A helical minibinder against a cyanobacterial FeoA-like domain

The starting design is an 83-residue minibinder that lays its second and third helices against a surface made mostly of target loops. The target is a ferrous iron transporter FeoA-like domain-containing protein from Cyanophyceae. All structures and binding effects here are computed rather than measured, and they may be mistaken.

Target sequence: MQGASLKLLRSHERGVITRMKPLHETTAQKLKALGLTLGRSITVEQRFPRFIVRLGSDRHALDEAMINAIYVRIVEH

Starting design: SVRRILRRLERQFREVAREFYEKVRRGEARGDPGFLRSVISFLSRAIRVLRYLHAISEGREQERVLALFKKMSRIADRAEALQ

Predicted complex (target, then binder):
Amino acid sequence: MQGASLKLLRSHERGVITRMKPLHETTAQKLKALGLTLGRSITVEQRFPRFIVRLGSDRHALDEAMINAIYVRIVEH
Amino acid sequence: SVRRILRRLERQFREVAREFYEKVRRGEARGDPGFLRSVISFLSRAIRVLRYLHAISEGREQERVLALFKKMSRIADRAEALQ
């Protein structure tokens, strides 16, 4: 499994961003502004009511366009 | 085929979910770690298959895969919390 959509990570699962495919420039700019870039390690903290990821000590709620744009290699336990 | 595998996983999940909720309703789940491990093991394997199916499917089938993933994830989270 070389890269799963971020949509299919469980809560508390961690992944390294391997690919990003934003459909719009505004989404690309949001991803960059939040530090969501290739090679970054992220953890899904919560899927509902908002999709929240953790990058180091920072937490960010992602919108649907951002979630759809991110693919990760899941880091297994 | 994606559809055939998905239907099989949906059937298997319905059976596992029914058994899990019955154990929870009876208050018997927390005291049965072997059962909880078996549920978590099945769901973990099934979720890996769903990630693959999602990657190779589109449209309505892909939406159906995501829906099943969400259901499986909720039960897996609950089972882990009961351990």
């Amino acid at each position: 499994m070389q890269g799963a959509s971020l949509k299919l990570l469980r809560s508390h699962e961690r992944g390294v961003i391997t690919r990003m495919k934003p459909l719009h420039e505004t989404t690309a700019q949001k991803l960059k502004a939040l530090g969501l870039t290739l090679g970054r390690s992220i953890t899904v903290e919560q899927r509902f009511p908002r999709f929240i990821v953790r990058l180091g000590s920072d937490r960010h709620a992602l919108d649907e366009a951002m979630i759809n744009a991110i693919y990760v290699r899941i880091v297994e336990h | 085929s994606v559809r055939r595998i998905l239907r099989r996983l949906e059937r298997q999940f319905r059976e596992v979910a029914r058994e899990f909720y019955e154990k929870v309703r009876r208050g018997e789940a927390r005291g049965d770690p072997g059962f909880l491990r078996s549920v978590i093991s099945f769901l973990s394997r099934a979720i890996r298959v769903l990630r693959y199916l999602h990657a190779i499917s589109e449209g309505r089938e892909q939406e159906r895969v995501l829906a099943l993933f969400k259901k499986m994830s909720r039960i897996a989270d609950r089972a882990e919390a009961l351990q």

From the binder's second helix, R51 lies against target A4, L8 and I74, hydrogen-bonds to the L8 backbone and forms a salt bridge with E13. Nearby, H54 rests on target L8, I47 rests on target R10, and R48 pairs with target E76. From the third helix, L66 covers target K7 and L8, while F69 meets target L8, L9, R10 and R47. The binder's D77 and E80 both form salt bridges with target R10.

The first variant is I47Y+R48Y+K70Y, replacing the isoleucine on target R10, the arginine paired with target E76 and a third-helix lysine that grazes target R47. Predicted affinity decreases sharply, and the model finds no reliable placement for the binder. Lost charge pairing or the bulk of the rings could be responsible.

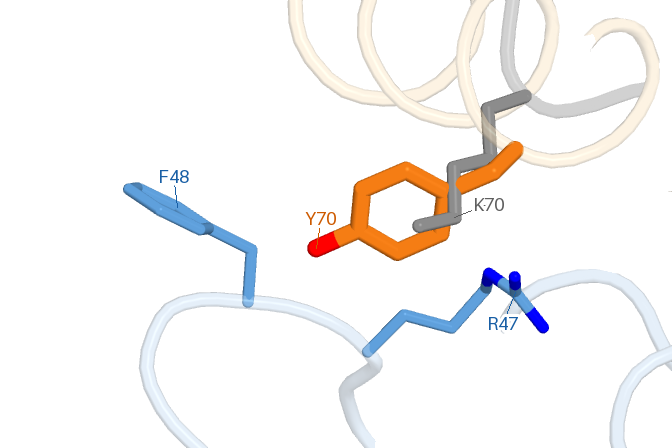
K70Y beside target R47 and F48, with the old side chain in gray, the new one in orange and target residues in blue. Here and below, any dashes link polar atoms that lie close in one sampled model; only those that persist from model to model count as bonds in the text.

In Y52I+F69W+S73D, the original Y52 has no lasting target contact, F69 lies against target L8 through R10 and R47, and S73 brushes target R10. This variant comes out far behind in the prediction, with no dependable pose. Tryptophan may be too large for the phenylalanine's site, but the three effects cannot be separated.

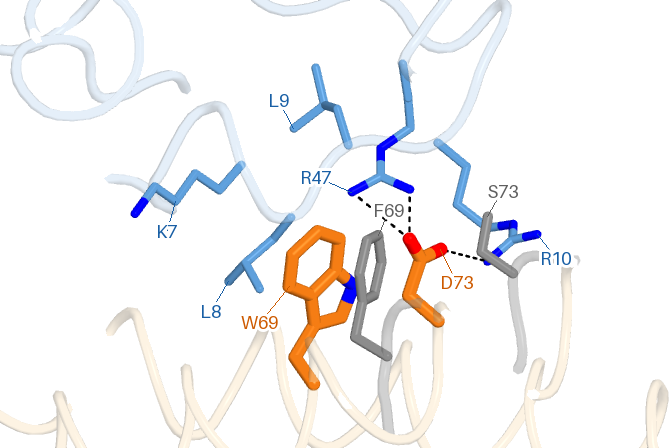
F69W and S73D with target K7, L8, L9, R10 and R47.

E10R+E58S+L66Y changes two binder glutamates that lie off the interface, in the first helix and a loop, and the leucine covering target K7 and L8. Computed binding goes up, and this becomes the working design. Y66 keeps the leucine's contacts and adds a hydrogen bond to target R47, while the other new residues stay away from the target. Tyrosine's combination of a ring and a hydroxyl is the likeliest explanation, although the other substitutions may contribute.

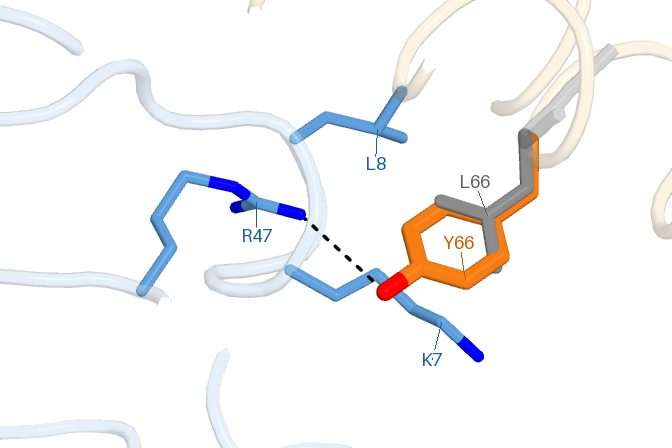
L66Y with target K7, L8 and R47.

E80I replaces a third-helix glutamate that pairs with target R10. The binder is much less likely to bind, by the model. Isoleucine only skims the arginine, and binder R51 also loses touch with target A4. A hydrocarbon side chain cannot balance a positive charge, so the lost salt bridge probably matters.

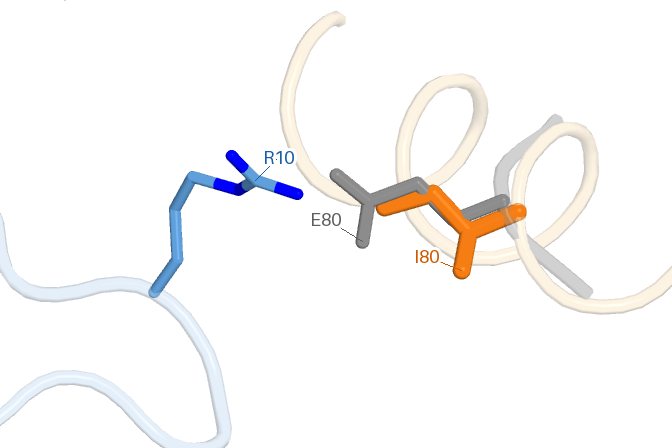
E80I next to target R10.

I47V+F69Y+K70R alters the isoleucine on target R10, the phenylalanine spanning target L8 through R10 and R47, and the lysine at the edge of R47. Predicted affinity decreases greatly. Neither V47 nor R70 holds a steady contact. Y69 still touches target L8 and hydrogen-bonds to the backbone of L8 and L9, but it no longer lies against either arginine. The new bonds seem not to repay the packing lost at positions 47 and 69.

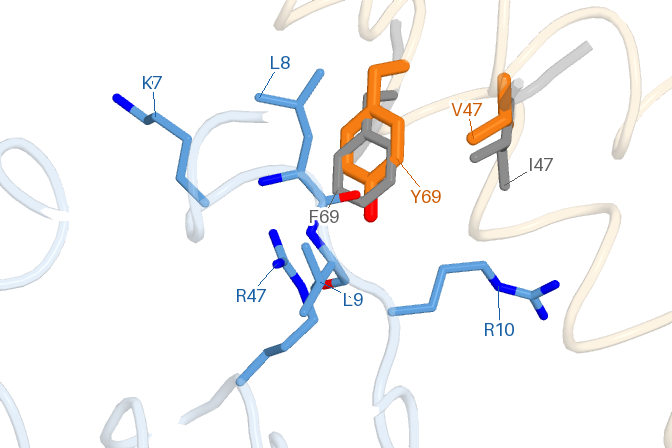
F69Y and I47V with target K7, L8, L9, R10 and R47.

R48S+K70R+A76L involves residues that, in the working design, lightly touch target E76, R47 and R10, respectively. It comes out behind in the prediction. S48 falls out of contact, L76 settles on target R10, and R70 puts positive charge near target R47. Binder R74 and D77 gain contacts with target F48 and S11, but Y66 loses its hydrogen bond, R51 leaves target A4 and F69 leaves target L9. Repulsion between the arginines may contribute to this unfavorable exchange.

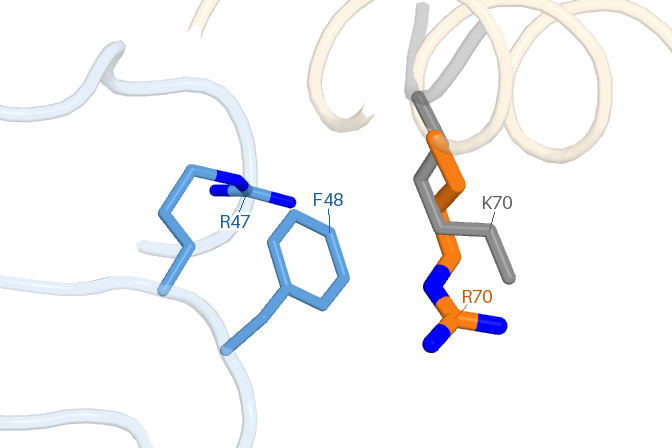
K70R beside target R47 and F48.

D77E lengthens the third-helix aspartate paired with target R10 by one methylene group. Computed binding goes down. The glutamate hydrogen-bonds to target S11 in place of the salt bridge. The charge is unchanged, which suggests that the shorter side chain positions its carboxylate better.

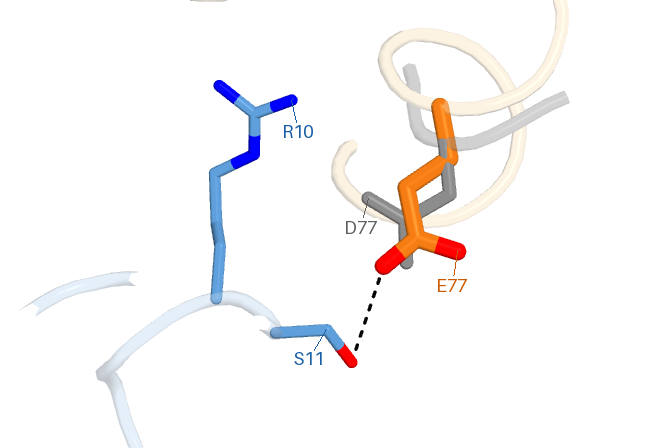
D77E with target R10 and S11.

R51A+Y66W+S73E replaces the arginine linking target A4, L8, E13 and I74, the tyrosine touching target K7, L8 and R47, and a serine just within reach of target R10 and R47. The model rates this variant far less likely to bind and cannot settle on a pose. Alanine can reproduce none of the arginine's polar bonds, a plausible cause, though not an isolated one.

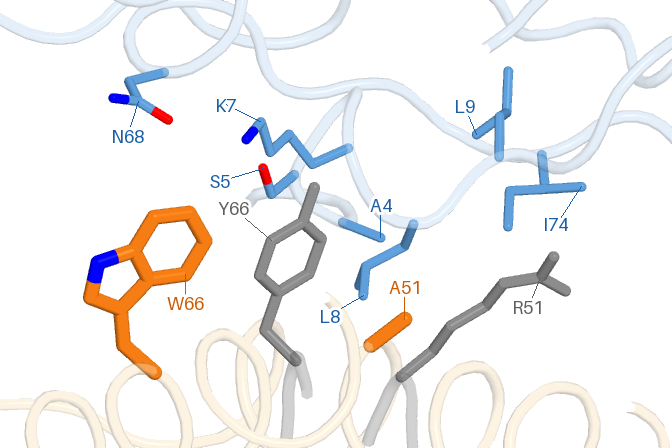
R51A and Y66W with target residues including A4, K7, L8 and I74.

R51F+A55G+Y66N changes the same arginine and tyrosine, together with a second-helix alanine that grazes target Q2. Predicted affinity decreases steeply, and the binder's position is again uncertain. Phenylalanine offers bulk but cannot pair with target E13, asparagine has less surface than tyrosine, and glycine tends to destabilize helices. Any of these could play a part.

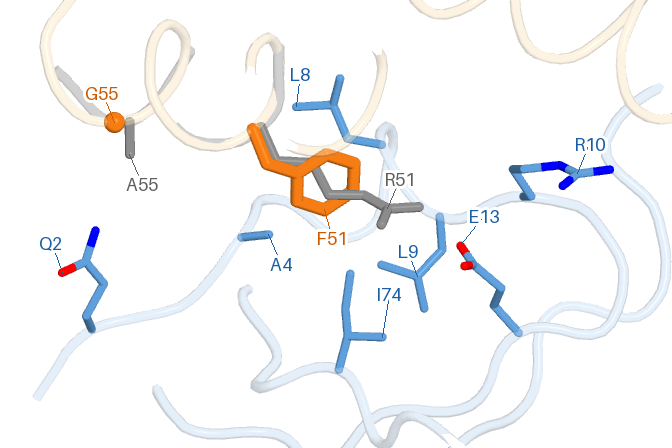
R51F and A55G, laid onto the working design's pose, with target residues including Q2, A4, L8, E13 and I74.

F69V alone shrinks the side chain that lies against target L8, L9, R10 and R47. Computed binding goes down by a wide margin. Valine reaches only L8, and binder Y66 loses its bond to target R47. New hydrogen bonds from binder S44 to target R10 and from D77 to target S11 do not compensate. The ring's breadth appears important, perhaps because an aromatic face can lie against both leucine and arginine side chains.

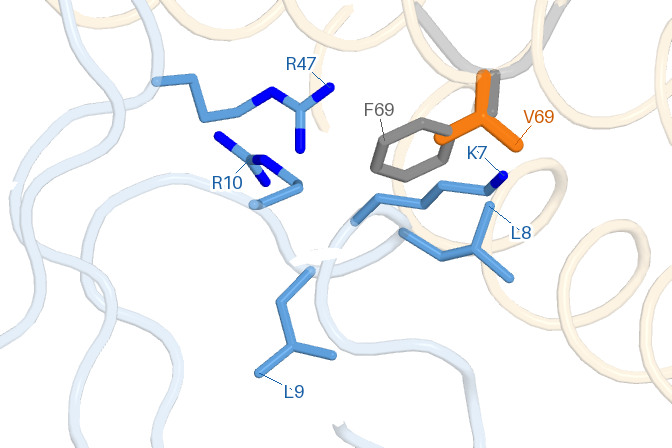
F69V with target K7, L8, L9, R10 and R47.

S73D puts an acid in place of the third-helix serine that brushes target R10 and R47. The variant comes out far ahead in the prediction and becomes the working design. D73 forms salt bridges with both arginines, while binder F69 gives up its contact with target L9. A short carboxylate between positive side chains likely turns a marginal contact into an anchor. The same substitution was part of Y52I+F69W+S73D, which suggests that its companions caused that decline.

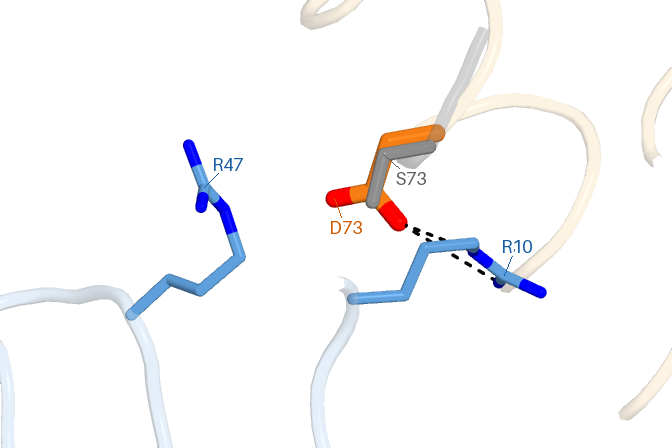
S73D with target R10 and R47.

I47Q+Y66S+F69V exchanges the isoleucine on target R10 and the aromatic residues that together cover target K7, L8, R10 and R47. Binding is far less likely, by the model, and no trustworthy pose emerges. Much of the hydrophobic contact surface is removed, and D73 apparently cannot hold the interface without it.

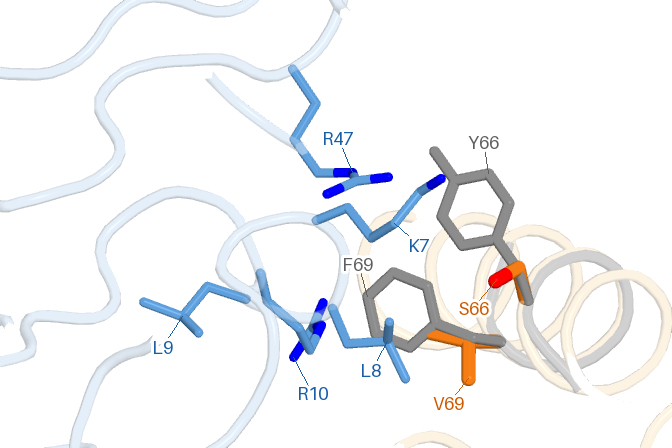
F69V and Y66S, laid onto the working design's pose, with target K7, L8, L9, R10 and R47.

Y66W enlarges the ring that rests on target K7 and L8 and hydrogen-bonds to R47. Predicted affinity decreases. Tryptophan retains only the K7 contact, so the site seems to favor tyrosine's shape and hydroxyl over greater aromatic area.

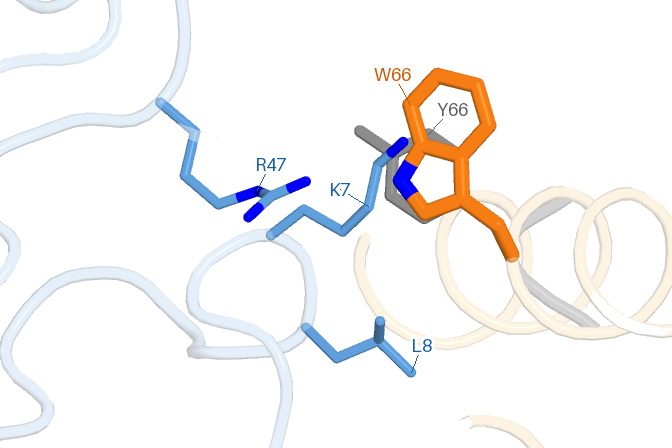
Y66W with target K7, L8 and R47.

H54K+Y66L+D73L replaces the histidine on target L8, the tyrosine bonded to target R47 and the aspartate paired with target R10 and R47. Computed binding goes down sharply, leaving no well-defined complex. Leucines cannot make the polar bonds of Y66 and D73, and the lysine adds positive charge near an already basic patch. These liabilities may combine.

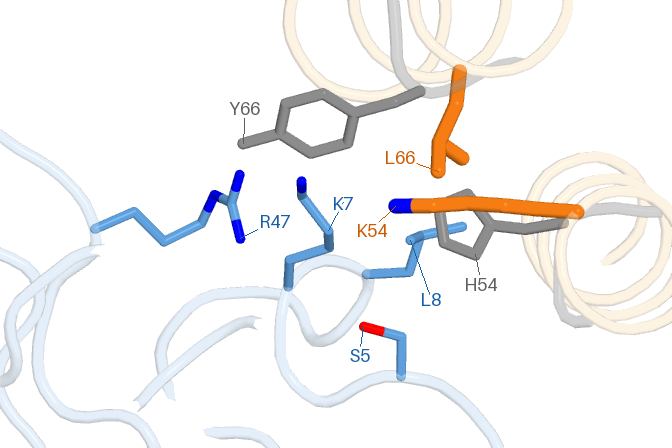
Y66L and H54K, laid onto the working design's pose, with target S5, K7, L8 and R47.

R48S+F69I+D73Q alters the arginine paired with target E76, along with the phenylalanine and aspartate that both engage target R10 and R47. The result falls far behind in the prediction, and the binder shifts. S48 has no steady partner, and I69 touches only target L8. Q73 hydrogen-bonds to the backbone of target K7 through L9, and both bonds to and leans on R47. Binder D77 switches from target R10 to R47, and S44 bonds to R10, while Y66 loses its hydrogen bond and R51 leaves target A4. These rearranged contacts seem a poor replacement for the ring and the original salt bridges.

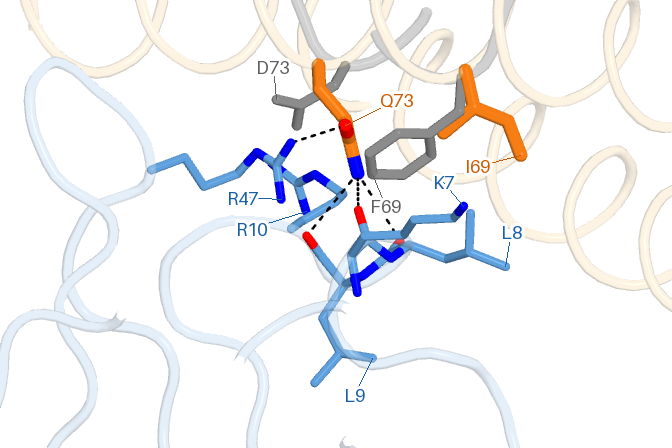
D73Q and F69I with target K7, L8, L9, R10 and R47.

A76K extends a third-helix alanine that sits at the fringe of target R10. Predicted affinity decreases. The lysine lies against that arginine, as binder D73 now does too, but it brings a like charge close. Repulsion probably outweighs the added contact, though crowding may also matter, since the variant with leucine here also lost ground.

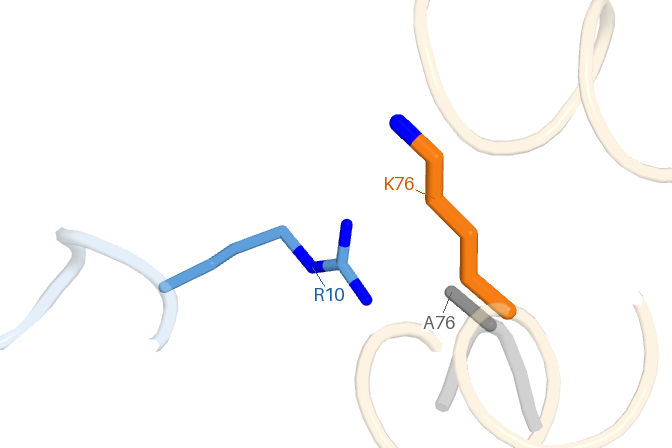
A76K next to target R10.

L50V+R51N+Y66E changes a second-helix leucine that grazes target L8, the arginine linking target A4, L8, E13 and I74, and the tyrosine on target K7, L8 and R47. The model finds binding much less likely and offers no convincing pose. Asparagine lacks arginine's reach and charge, and glutamate lacks tyrosine's ring, but the individual costs are unknown.

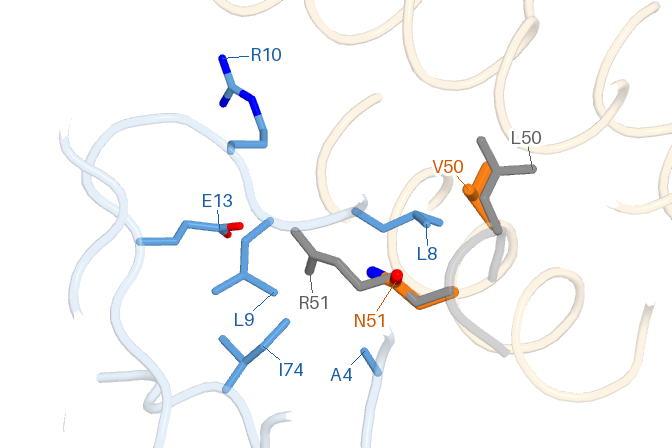
R51N and L50V, laid onto the working design's pose, with target A4, L8, L9, R10, E13 and I74.

E80R reverses the charge of the glutamate paired with target R10. Computed binding goes down. The salt bridge gives way to neighboring positive charges, which, together with the result for E80I, points to a preference for an acid here.

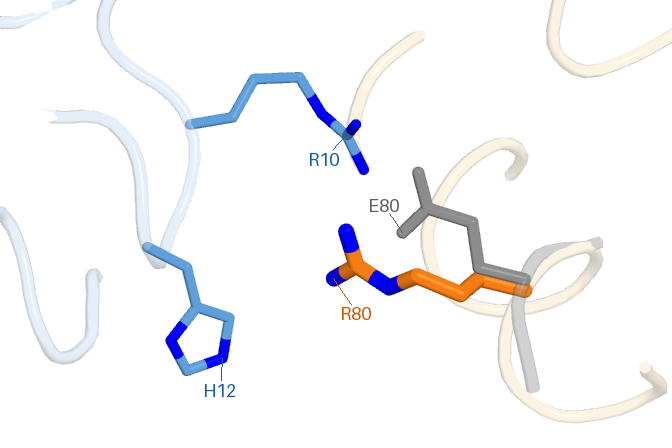
E80R with target R10 and H12.

The best design overall carries E10R+E58S+L66Y+S73D and comes out far ahead of the start in the prediction. Its interface is modelled with confidence and also includes a contact between binder Y52 and target M1.

Final design: SVRRILRRLRRQFREVAREFYEKVRRGEARGDPGFLRSVISFLSRAIRVLRYLHAISSGREQERVYALFKKMDRIADRAEALQ

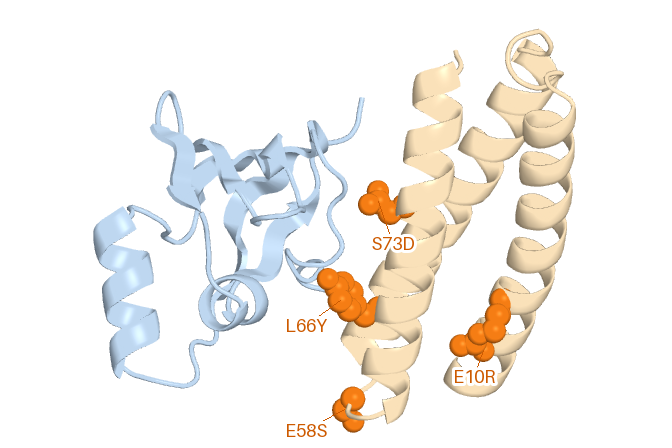
The final complex, with the target in pale blue, the binder in pale orange and side chains that differ from the start as orange spheres.

For this target, the predictions favor acids around its R10 and R47, alongside aromatic cover for its L8. On the binder's third helix, that means aspartate at 73 to bridge both arginines, with aspartate at 77 and glutamate at 80 facing R10. Phenylalanine suits position 69, where it spans L8 and the arginines, and tyrosine suits 66, where it combines packing with a hydrogen bond to R47. On the second helix, the predictions favor keeping R51 for target E13 and the L8 backbone, supported by I47, R48 and H54, although these were only changed in combination with other residues. They disfavor positive charge near the target's arginines, a longer acid at 77, loss of the acid at 80, a small aliphatic residue at 69 and tryptophan at 66.